The target is a bacterial protein known as small hydrophilic protein, or possibly one domain of it.

Target sequence: MSGYSKEKADKLIAQHEANAAKIQQEADDLNTSGGTHPGKNAEVAELERDAQRARDKAAAVKELKKHHGD

Starting antibody Fv, with heavy (H:) and light (L:) chains each numbered sequentially: VH: QVQLLESGGGLVQPGGSLRLSCAASGFVFEYRFMSWVRQAPGKGLEWVSGINKFDDKTYYADSVKGRFTISRDNSKNTLYLQMNSLRAEDTAVYYCARLGYISKYTWYIDYWGQGTLVTVSS VL: QSVLTQPPSASGTPGQRVTISCSGSSSISGKAAVSWYQQLPGTAPKLLIYKNKYRESGVPDRFSGSKSGTSASLAISGLQSEDEADYYCSAKDSSLNGGVFGGGTKLTVL

Modelled complex:
């Protein structure tokens, strides 16, 4: 298991959470842009699903940290 | 402030190879489907290749299958097109393209790079 | 491979409405969503319309799209000189996980 480190895991969690926040901001911006897009159309829904995927990746690395006793 | 910046075009002989790069910024690159689209001088647009999110599936037009390889490096926010066994008909401006929402019935490009010219000539 | 057919050219005078057609072969189902791109001389294409009728952010309201069956149309009302460009339609290729483009329409503003 030479590939695991707490510092590497912490950095990856931070990256996934940053990705989630950026994608959620894109979804919020699209949803509130003035009048040119239907409300909750498929594009907003896909962005929100991707934000959730990034949050799930962060959660998976948090579980890996727990498995290694960190 | 999405930006796609292609590089690596140039003059190459038939049978030669060339690698194109596309530097992406302003969005979370690994979460977007990407494509290459080309335009021969004075001609229309032709889709060349696509790669899905996270780098697990690639797709090719029949005209380039077996000769071109699309890839991505998500840590560098960079899309690549390795072009081998180049032919005169591959001469074109090559555009890096970010896809919008993809589904069973939906395919569209929401951002285009400015393109890089590849000339295949002896 | 799938074919999208566009007229090779179209023209109009300032203030007029012009339409550009895009019709598909059997490989474009009645459900396939059409997108439209503008290419100004010497520049990269830009998305105008996606999913048949929705304008991309920043595209003027005088651009509109519609689709009926395997035939789609881009309409430009209040034609202006800066609308002189090449226009391409596109849709998903049912046999590939990629797109197909129409041959393009050169719009001249007289």
């Amino acid at each position: 298991m030479s590939g695991y480190s707490k510092e590497k895991a912490d950095k990856l969690i931070a990256q996934h959470e940053a990705n989630a926040a950026k994608i959620q901001q894109e979804a919020d911006d699209l949803n509130t842009s003035g009048g040119t897009h239907p409300g909750k159309n498929a594009e907003v829904a896909e962005l929100e699903r991707d934000a959730q995927r990034a949050r799930d990746k962060a959660a998976a690395v948090k579980e890996l940290k727990k498995h290694h006793g960190d | 402030q999405v930006q796609l910046l292609e590089s690596g075009g140039g003059l190459v002989q038939p049978g030669g190879s060339l690698r194109l790069s596309c530097a992406a910024s302003g969005f979370v690159f690994e979460y977007r489907f990407m494509s290459w689209v080309r335009q021969a001088p004075g001609k229309g647009l032709e889709w060349v290749s696509g790669i899905n999110k996270f780098d697990d599936k690639t797709y090719y037009a029949d005209s380039v299958k077996g000769r071109f390889t699309i890839s991505r490096d998500n840590s560098k926010n960079t899309l690549y097109l390795q072009m081998n066994s180049l032919r005169a008909e591959d001469t074109a401006v090559y555009y890096c393209a970010r896809l919008g929402y993809i589904s069973k019935y939906t395919w569209y490009i929401d951002y285009w790079g400015q393109g890089t010219l590849v000339t295949v000539s002896s | 491979q799938s074919v999208l057919t566009q007229p090779p050219s179209a023209s109009g005078t300032p203030g007029q409405r012009v339409t550009i057609s895009c019709s598909g072969s059997s490989s474009i189902s009645g459900k396939a969503a059409v997108s439209w791109y503008q290419q100004l001389p010497g520049t990269a294409p830009k998305l105008l319309i996606y999913k048949n009728k929705y304008r991309e952010s920043g595209v003027p309201d005088r651009f509109s799209g519609s689709k009926s069956g395997t035939s789609a149309s881009l309409a430009i009302s209040g034609l202006q000189s800066e609308d002189e460009a090449d226009y391409y339609c596109s849709a998903k290729d049912s046999s590939l996980n990629g797109g197909v483009f129409g041959g393009g329409t050169k719009l001249t503003v007289l």

All structures here, and the effect of every swap, are computed predictions rather than measurements.

## Candidate 1: H:Y31F

The first swap removes the hydroxyl from H:Y31 in CDR-H1. This tyrosine lies against target residues I23, D50 and A54 (target residues carry no prefix) and hydrogen-bonds to the backbone of A54.

For this binder, H:Y31F is predicted to hinder binding greatly, so the starting design remains the parent, the best design so far. The candidate has no reliable docked position. Phenylalanine keeps the ring but cannot donate a side-chain hydrogen bond, which suggests that the link to A54 helps seat the loop.

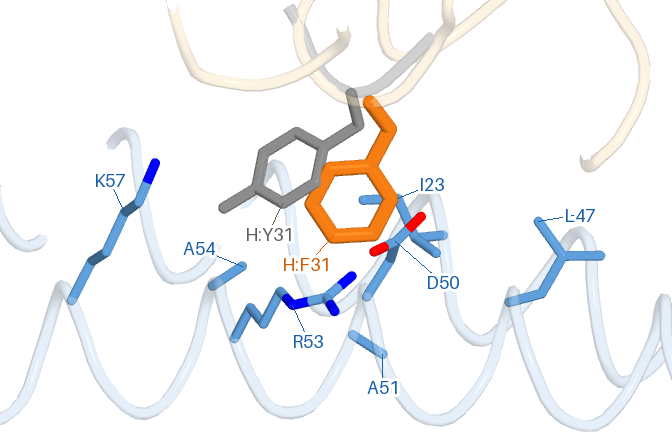
H:Y31F overlaid on the parent's pose near I23, D50 and A54, with the old side chain gray, the new one orange and target residues blue. Throughout, dashed lines are the polar contacts of just the one model drawn; only those that persist from model to model count as bonds in the text.

## Candidate 2: H:F54G/L:V34F

H:F54, in CDR-H2, rests against R53. L:V34, in CDR-L1, has no consistent contact with the target.

This pair pushes predicted binding downward and is dropped. Neither new residue holds a contact, although L:Y54 now reaches H37. Losing the nonpolar cover over R53 is a plausible cause, but the bulkier light-chain residue may also contribute.

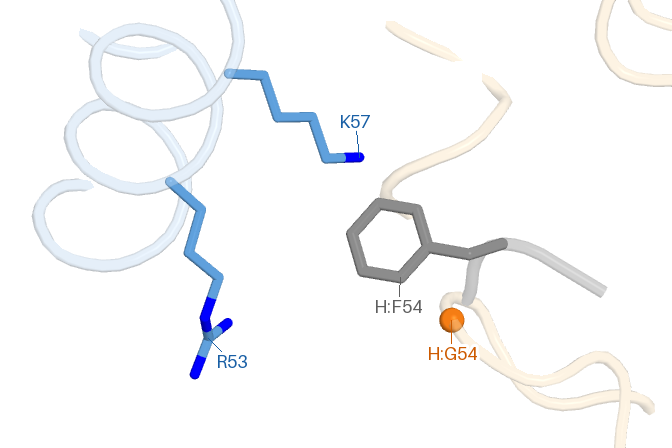
H:F54G beside R53 and K57.

## Candidate 3: H:V28T

H:V28, in CDR-H1, nestles among N19, K22 and I23 on a target helix.

With H:V28T, the binder is expected to bind much less strongly, and the parent stays. No dependable complex emerges. Threonine has nearly the shape of valine, with a hydroxyl in place of a methyl, so the likely problem is polarity against I23 and the hydrocarbon stem of K22.

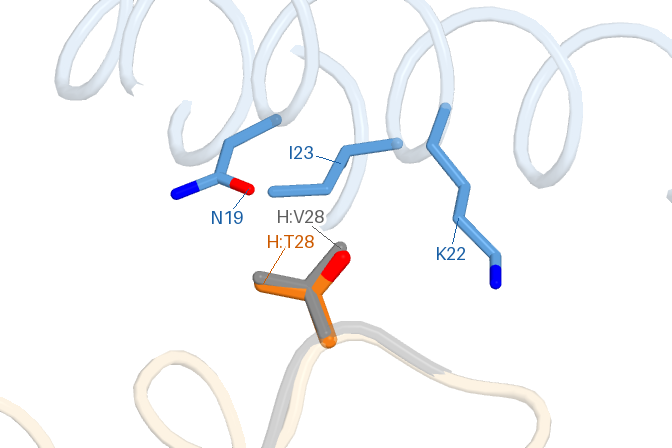
H:V28T overlaid on the parent's pose among N19, K22 and I23.

## Candidate 4: H:G26D

H:G26, also in CDR-H1, only grazes K22 and E26.

H:G26D hinders modelled binding severely and is discarded. The docking is too uncertain to read contacts from. Aspartate could in principle pair with K22, but it could also repel E26, and the loop may depend on the small size and backbone freedom of glycine.

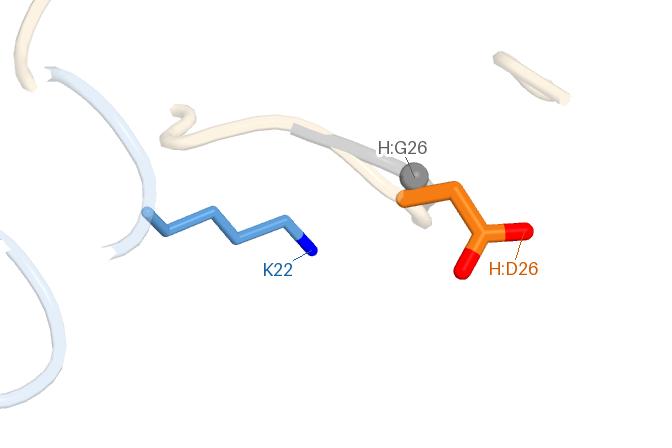
H:G26D overlaid on the parent's pose near K22.

## Candidate 5: H:G26Y/H:V28T

This candidate puts a large ring at H:G26, on the fringe of K22 and E26, and again replaces the valine that meets N19, K22 and I23.

The combination pushes predicted binding far downward, leaving the parent in place. The binder finds no settled position. Since H:V28T causes a large loss alone, the result shows only that tyrosine does not rescue it.

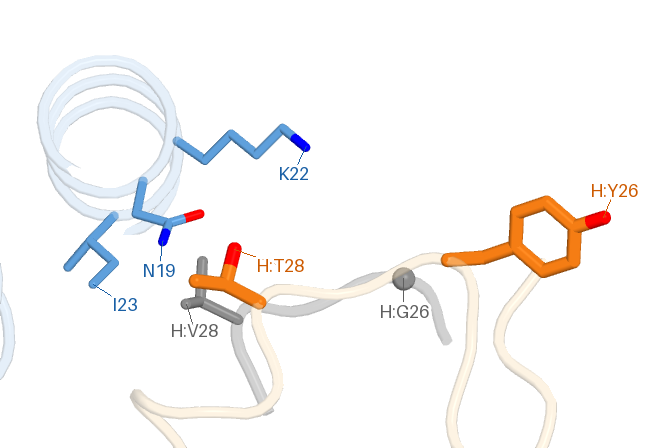
H:G26Y/H:V28T with N19, K22 and I23.

## Candidate 6: H:Y31F/H:F54Q

Both aromatic residues facing the D50 to A54 stretch change: H:Y31, with its hydrogen bond to A54, and H:F54, which lies on R53.

Edited this way, the binder is expected to bind far less strongly, and neither swap is kept. Its placement is unreliable. The missing tyrosine hydroxyl could account for the loss, so glutamine cannot be judged separately.

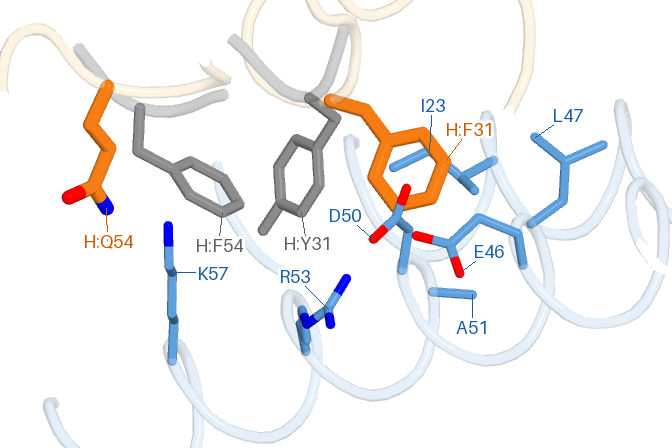
H:Y31F/H:F54Q overlaid on the parent's pose near I23, D50 and R53.

## Candidate 7: H:V28I/H:K53R/L:S57R

H:V28 contacts N19, K22 and I23. H:K53, in CDR-H2, forms salt bridges with E46 and D50 while sitting near the like charge of R53. L:S57, in CDR-L2, brushes H37.

These swaps are predicted to hinder binding greatly and are set aside. No trustworthy pose results. The heavy-chain swaps preserve chemical character but add bulk, which closely fitted sites may not accept, although no single swap can be blamed.

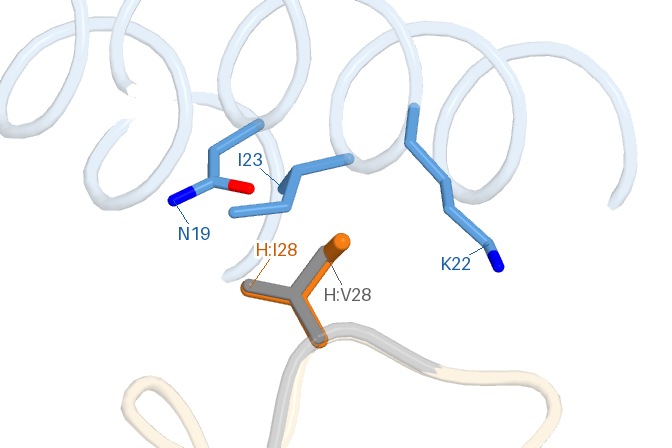
H:V28I overlaid on the parent's pose among N19, K22 and I23.

## Candidate 8: H:G26D/H:Y31F/L:Y50H

The swaps at H:G26, near K22 and E26, and H:Y31, bonded to A54, now come together. They are joined by one at L:Y50, a framework residue that lightly touches H37 and E43.

The set pushes computed binding downward, and the parent stands. H:F31 still lies against I23, D50 and A54 but lacks the hydrogen bond, while H:D26 and L:H50 make no lasting contact. H:Y108 loses its hydrogen bond to E43, and L:Y54 gains contact with H37. The ring evidently can occupy its site without the hydroxyl. The contacts do not explain why the loss is milder than with either heavy-chain swap alone.

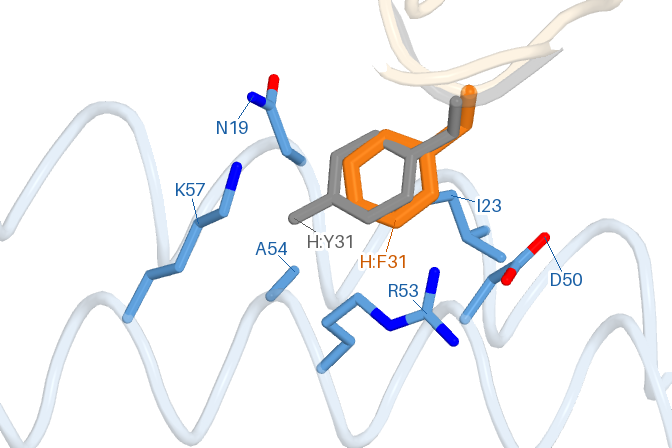
H:Y31F with I23, D50 and A54.

## Candidate 9: H:Y31F/L:K92W

The swap at H:Y31, which sits on I23, D50 and A54, is paired with a tryptophan in CDR-L3, where L:K92 has no regular target contact.

With these swaps, the binder is expected to bind much less strongly, so both are dropped. The complex is poorly defined, as it is with H:Y31F alone, and the tryptophan shows no sign of compensating.

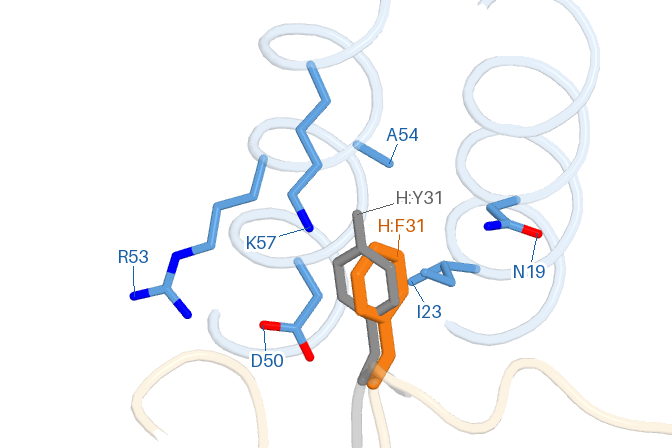
H:Y31F near I23, D50, A54 and K57.

## Candidate 10: H:G26P/H:V28H/L:Y50N

H:G26 skims K22 and E26, H:V28 fits against N19, K22 and I23, and L:Y50 sits at the edge of H37 and E43.

For this binder, the set is predicted to hinder binding severely, and the parent is unchanged. No clear binding position is found. Proline restricts the backbone and histidine is larger and more polar than valine, so either could disturb CDR-H1. The light-chain effect cannot be separated from theirs.

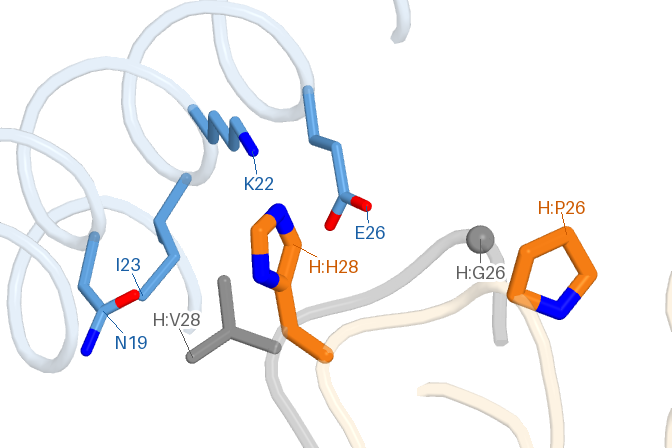
H:G26P/H:V28H with N19, K22, I23 and E26.

## Candidate 11: H:F54L

The ring of H:F54, which rests on R53, gives way to a smaller, branched nonpolar side chain.

H:F54L pushes predicted binding upward, and this candidate becomes the parent. Leucine makes only light contact with D50, R53 and K57, so its own contacts do not explain the gain. It may let the binder settle differently while keeping some of the nonpolar cover that glycine lacks. Consistent with a shift, L:K51 now meets G39 in place of its original salt bridge to E43, and H:E30 loosens from K57.

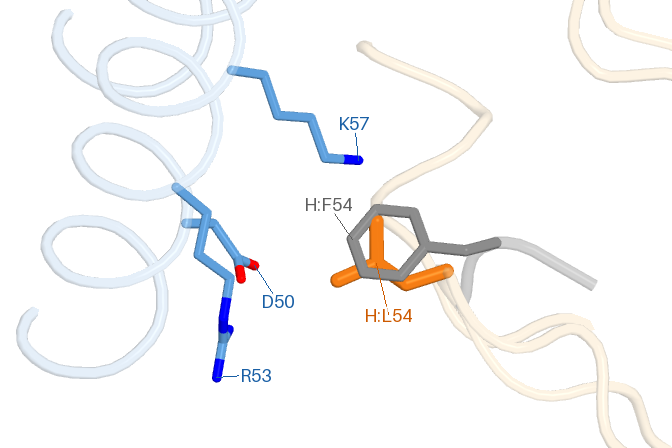
H:F54L beside D50, R53 and K57.

## Candidate 12: L:K51R

In the new parent, L:K51 of CDR-L2 lies against G39 and hydrogen-bonds to its backbone.

If the binder carries L:K51R, it is expected to bind far less strongly, and the swap is rejected. The docking becomes uncertain. Because the positive charge is preserved, the likely difficulty is fitting the broad guanidinium group so close to the target backbone.

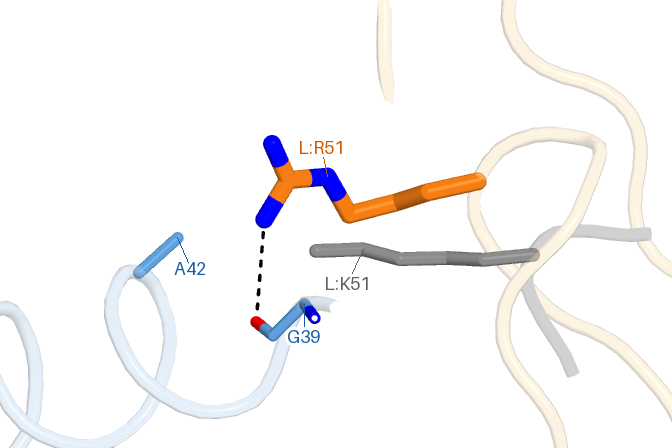
L:K51R near G39 and A42.

## Candidate 13: H:V28P/H:E30V/L:Y54F

H:V28 still meets N19, K22 and I23, while H:E30 only brushes N19 and K57. L:Y54, in CDR-L2, lies against H37 and G39.

Together these swaps hinder modelled binding greatly, and none is carried forward. There is no credible pose to inspect. Proline could distort CDR-H1 at a position already shown to be sensitive, but the lost acid and hydroxyl may also matter.

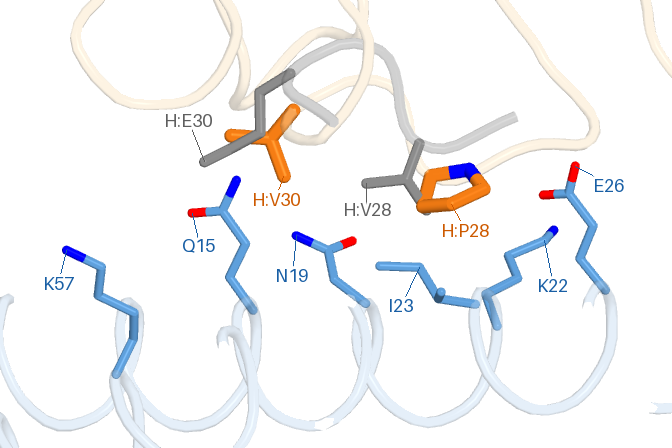
H:V28P/H:E30V with N19, K22, I23 and K57.

## Candidate 14: H:R32L/H:Y101R/L:E56Y

H:R32, in CDR-H1, grazes E26. H:Y101, in CDR-H3, lies across A42, E43 and E46, and L:E56, in CDR-L2, forms a salt bridge with K40.

This set pushes predicted binding sharply downward, so the parent stays. The binder cannot be placed with confidence. Arginine might seem suited to E43 and E46, but the candidate also gives up a ring, a salt bridge and a positive charge near E26, and any of these losses could be responsible.

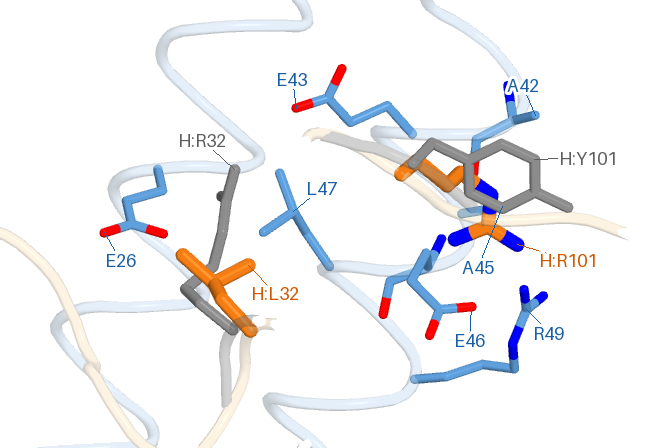
H:R32L/H:Y101R overlaid on the parent's pose near E26, A42, E43 and E46.

## Candidate 15: H:I102L/L:Y50R/L:K51N

H:I102, in CDR-H3, has no persistent target contact. L:Y50 now rests against K40 and hydrogen-bonds to it, while L:K51 is bonded to the backbone of G39.

With these swaps, the binder is expected to bind more strongly, and all are carried into a new parent. L:R50 lies along E43 and forms a salt bridge with it, and the smaller L:N51 hydrogen-bonds to the same glutamate. H:L102 makes no consistent contact, and L:Y54 leaves G39. Better pairing with E43 is the likely benefit, though no swap is tested alone.

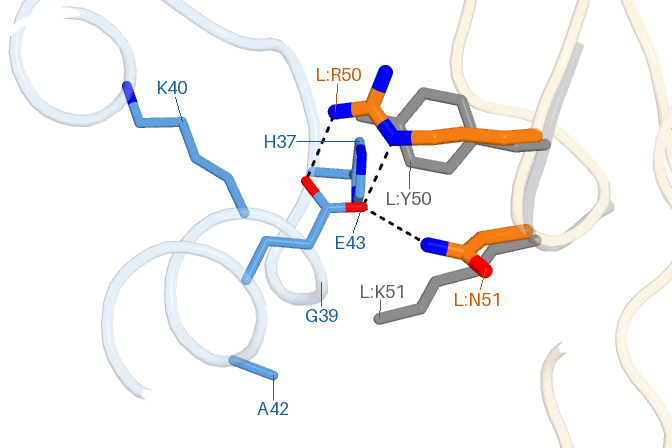
L:Y50R/L:K51N with G39, K40 and E43.

## Candidate 16: H:Y101H/H:Y105D

Both swaps fall in CDR-H3. H:Y101 now lies against E43 and L47, while H:Y105 makes no regular contact.

For this binder, the pair is predicted to help binding, and the candidate becomes the parent. H:H101 keeps the contacts with E43 and L47, and H:D105 does not engage the target, so the contacts leave the gain unexplained. A smaller polar ring may suit the acidic surroundings, or the aspartate may influence the loop's shape.

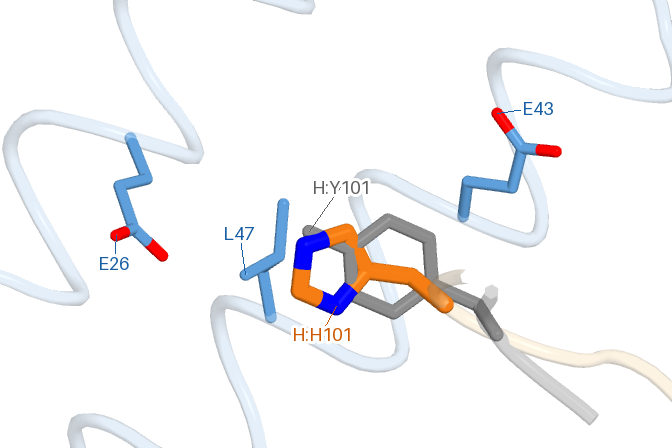
H:Y101H with E26, E43 and L47.

## Candidate 17: H:H101Y/L:Y54L

H:H101, against E43 and L47, reverts to tyrosine. L:Y54, which rests on H37, becomes leucine.

The pair leaves predicted binding about where it was, and the parent is retained. H:Y101 keeps E43 and L47 and adds a hydrogen bond to E26, while L:L54 contacts H37 and K40. Either both positions tolerate these alternatives or the effects cancel, so histidine cannot be credited with the previous gain.

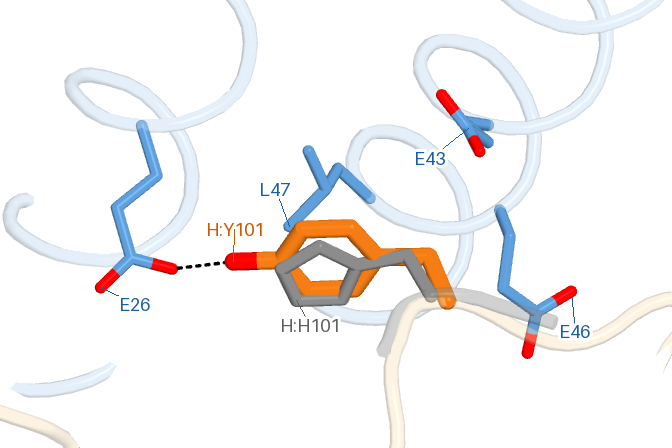
H:H101Y with E26, E43, E46 and L47.

## What the target favors

The best design is candidate 16, which carries H:F54L/H:Y101H/H:I102L/H:Y105D/L:Y50R/L:K51N. Its interface is modelled with confidence, and its predicted binding is far better than that of the starting design.

Final sequence: VH: QVQLLESGGGLVQPGGSLRLSCAASGFVFEYRFMSWVRQAPGKGLEWVSGINKLDDKTYYADSVKGRFTISRDNSKNTLYLQMNSLRAEDTAVYYCARLGHLSKDTWYIDYWGQGTLVTVSS VL: QSVLTQPPSASGTPGQRVTISCSGSSSISGKAAVSWYQQLPGTAPKLLIRNNKYRESGVPDRFSGSKSGTSASLAISGLQSEDEADYYCSAKDSSLNGGVFGGGTKLTVL

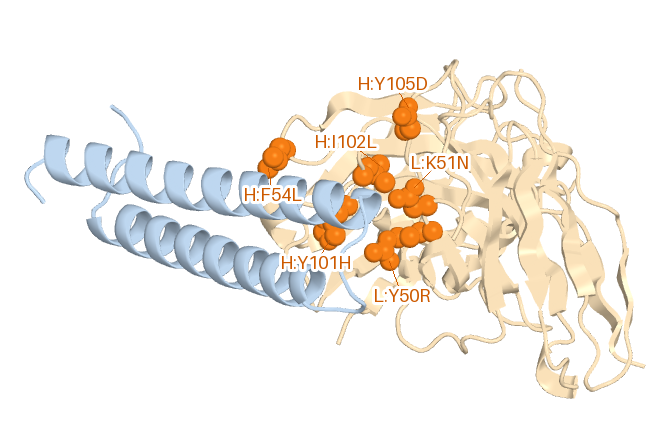
The final complex, with the target pale blue, the binder pale orange and side chains that differ from the start as orange spheres.

The predictions favor keeping the CDR-H1 residues that hold the target's helices. Glycine at H:26 makes a backbone hydrogen bond to K22 in the final model, the small nonpolar H:V28 fits N19, K22 and I23, and H:Y31 supplies both a ring and a hydrogen bond to A54. Every candidate that alters one of these is predicted to bind less well.

Around this core, the favored design matches the target's charges. H:E30 pairs with K57, H:K53 with E46 and D50, and L:R50 with E43, which also takes a hydrogen bond from H:Y108. Other sites appear more accommodating: histidine or tyrosine at H:101 covers E43 and L47, and tyrosine or leucine at L:54 meets H37. Beside R53, leucine at H:54 is favored over phenylalanine.

The predictions argue against a polar group at H:28, an acid at H:26, loss of the H:Y31 hydroxyl and arginine at L:51. At these positions, even a swap that looks conservative can carry a large predicted cost.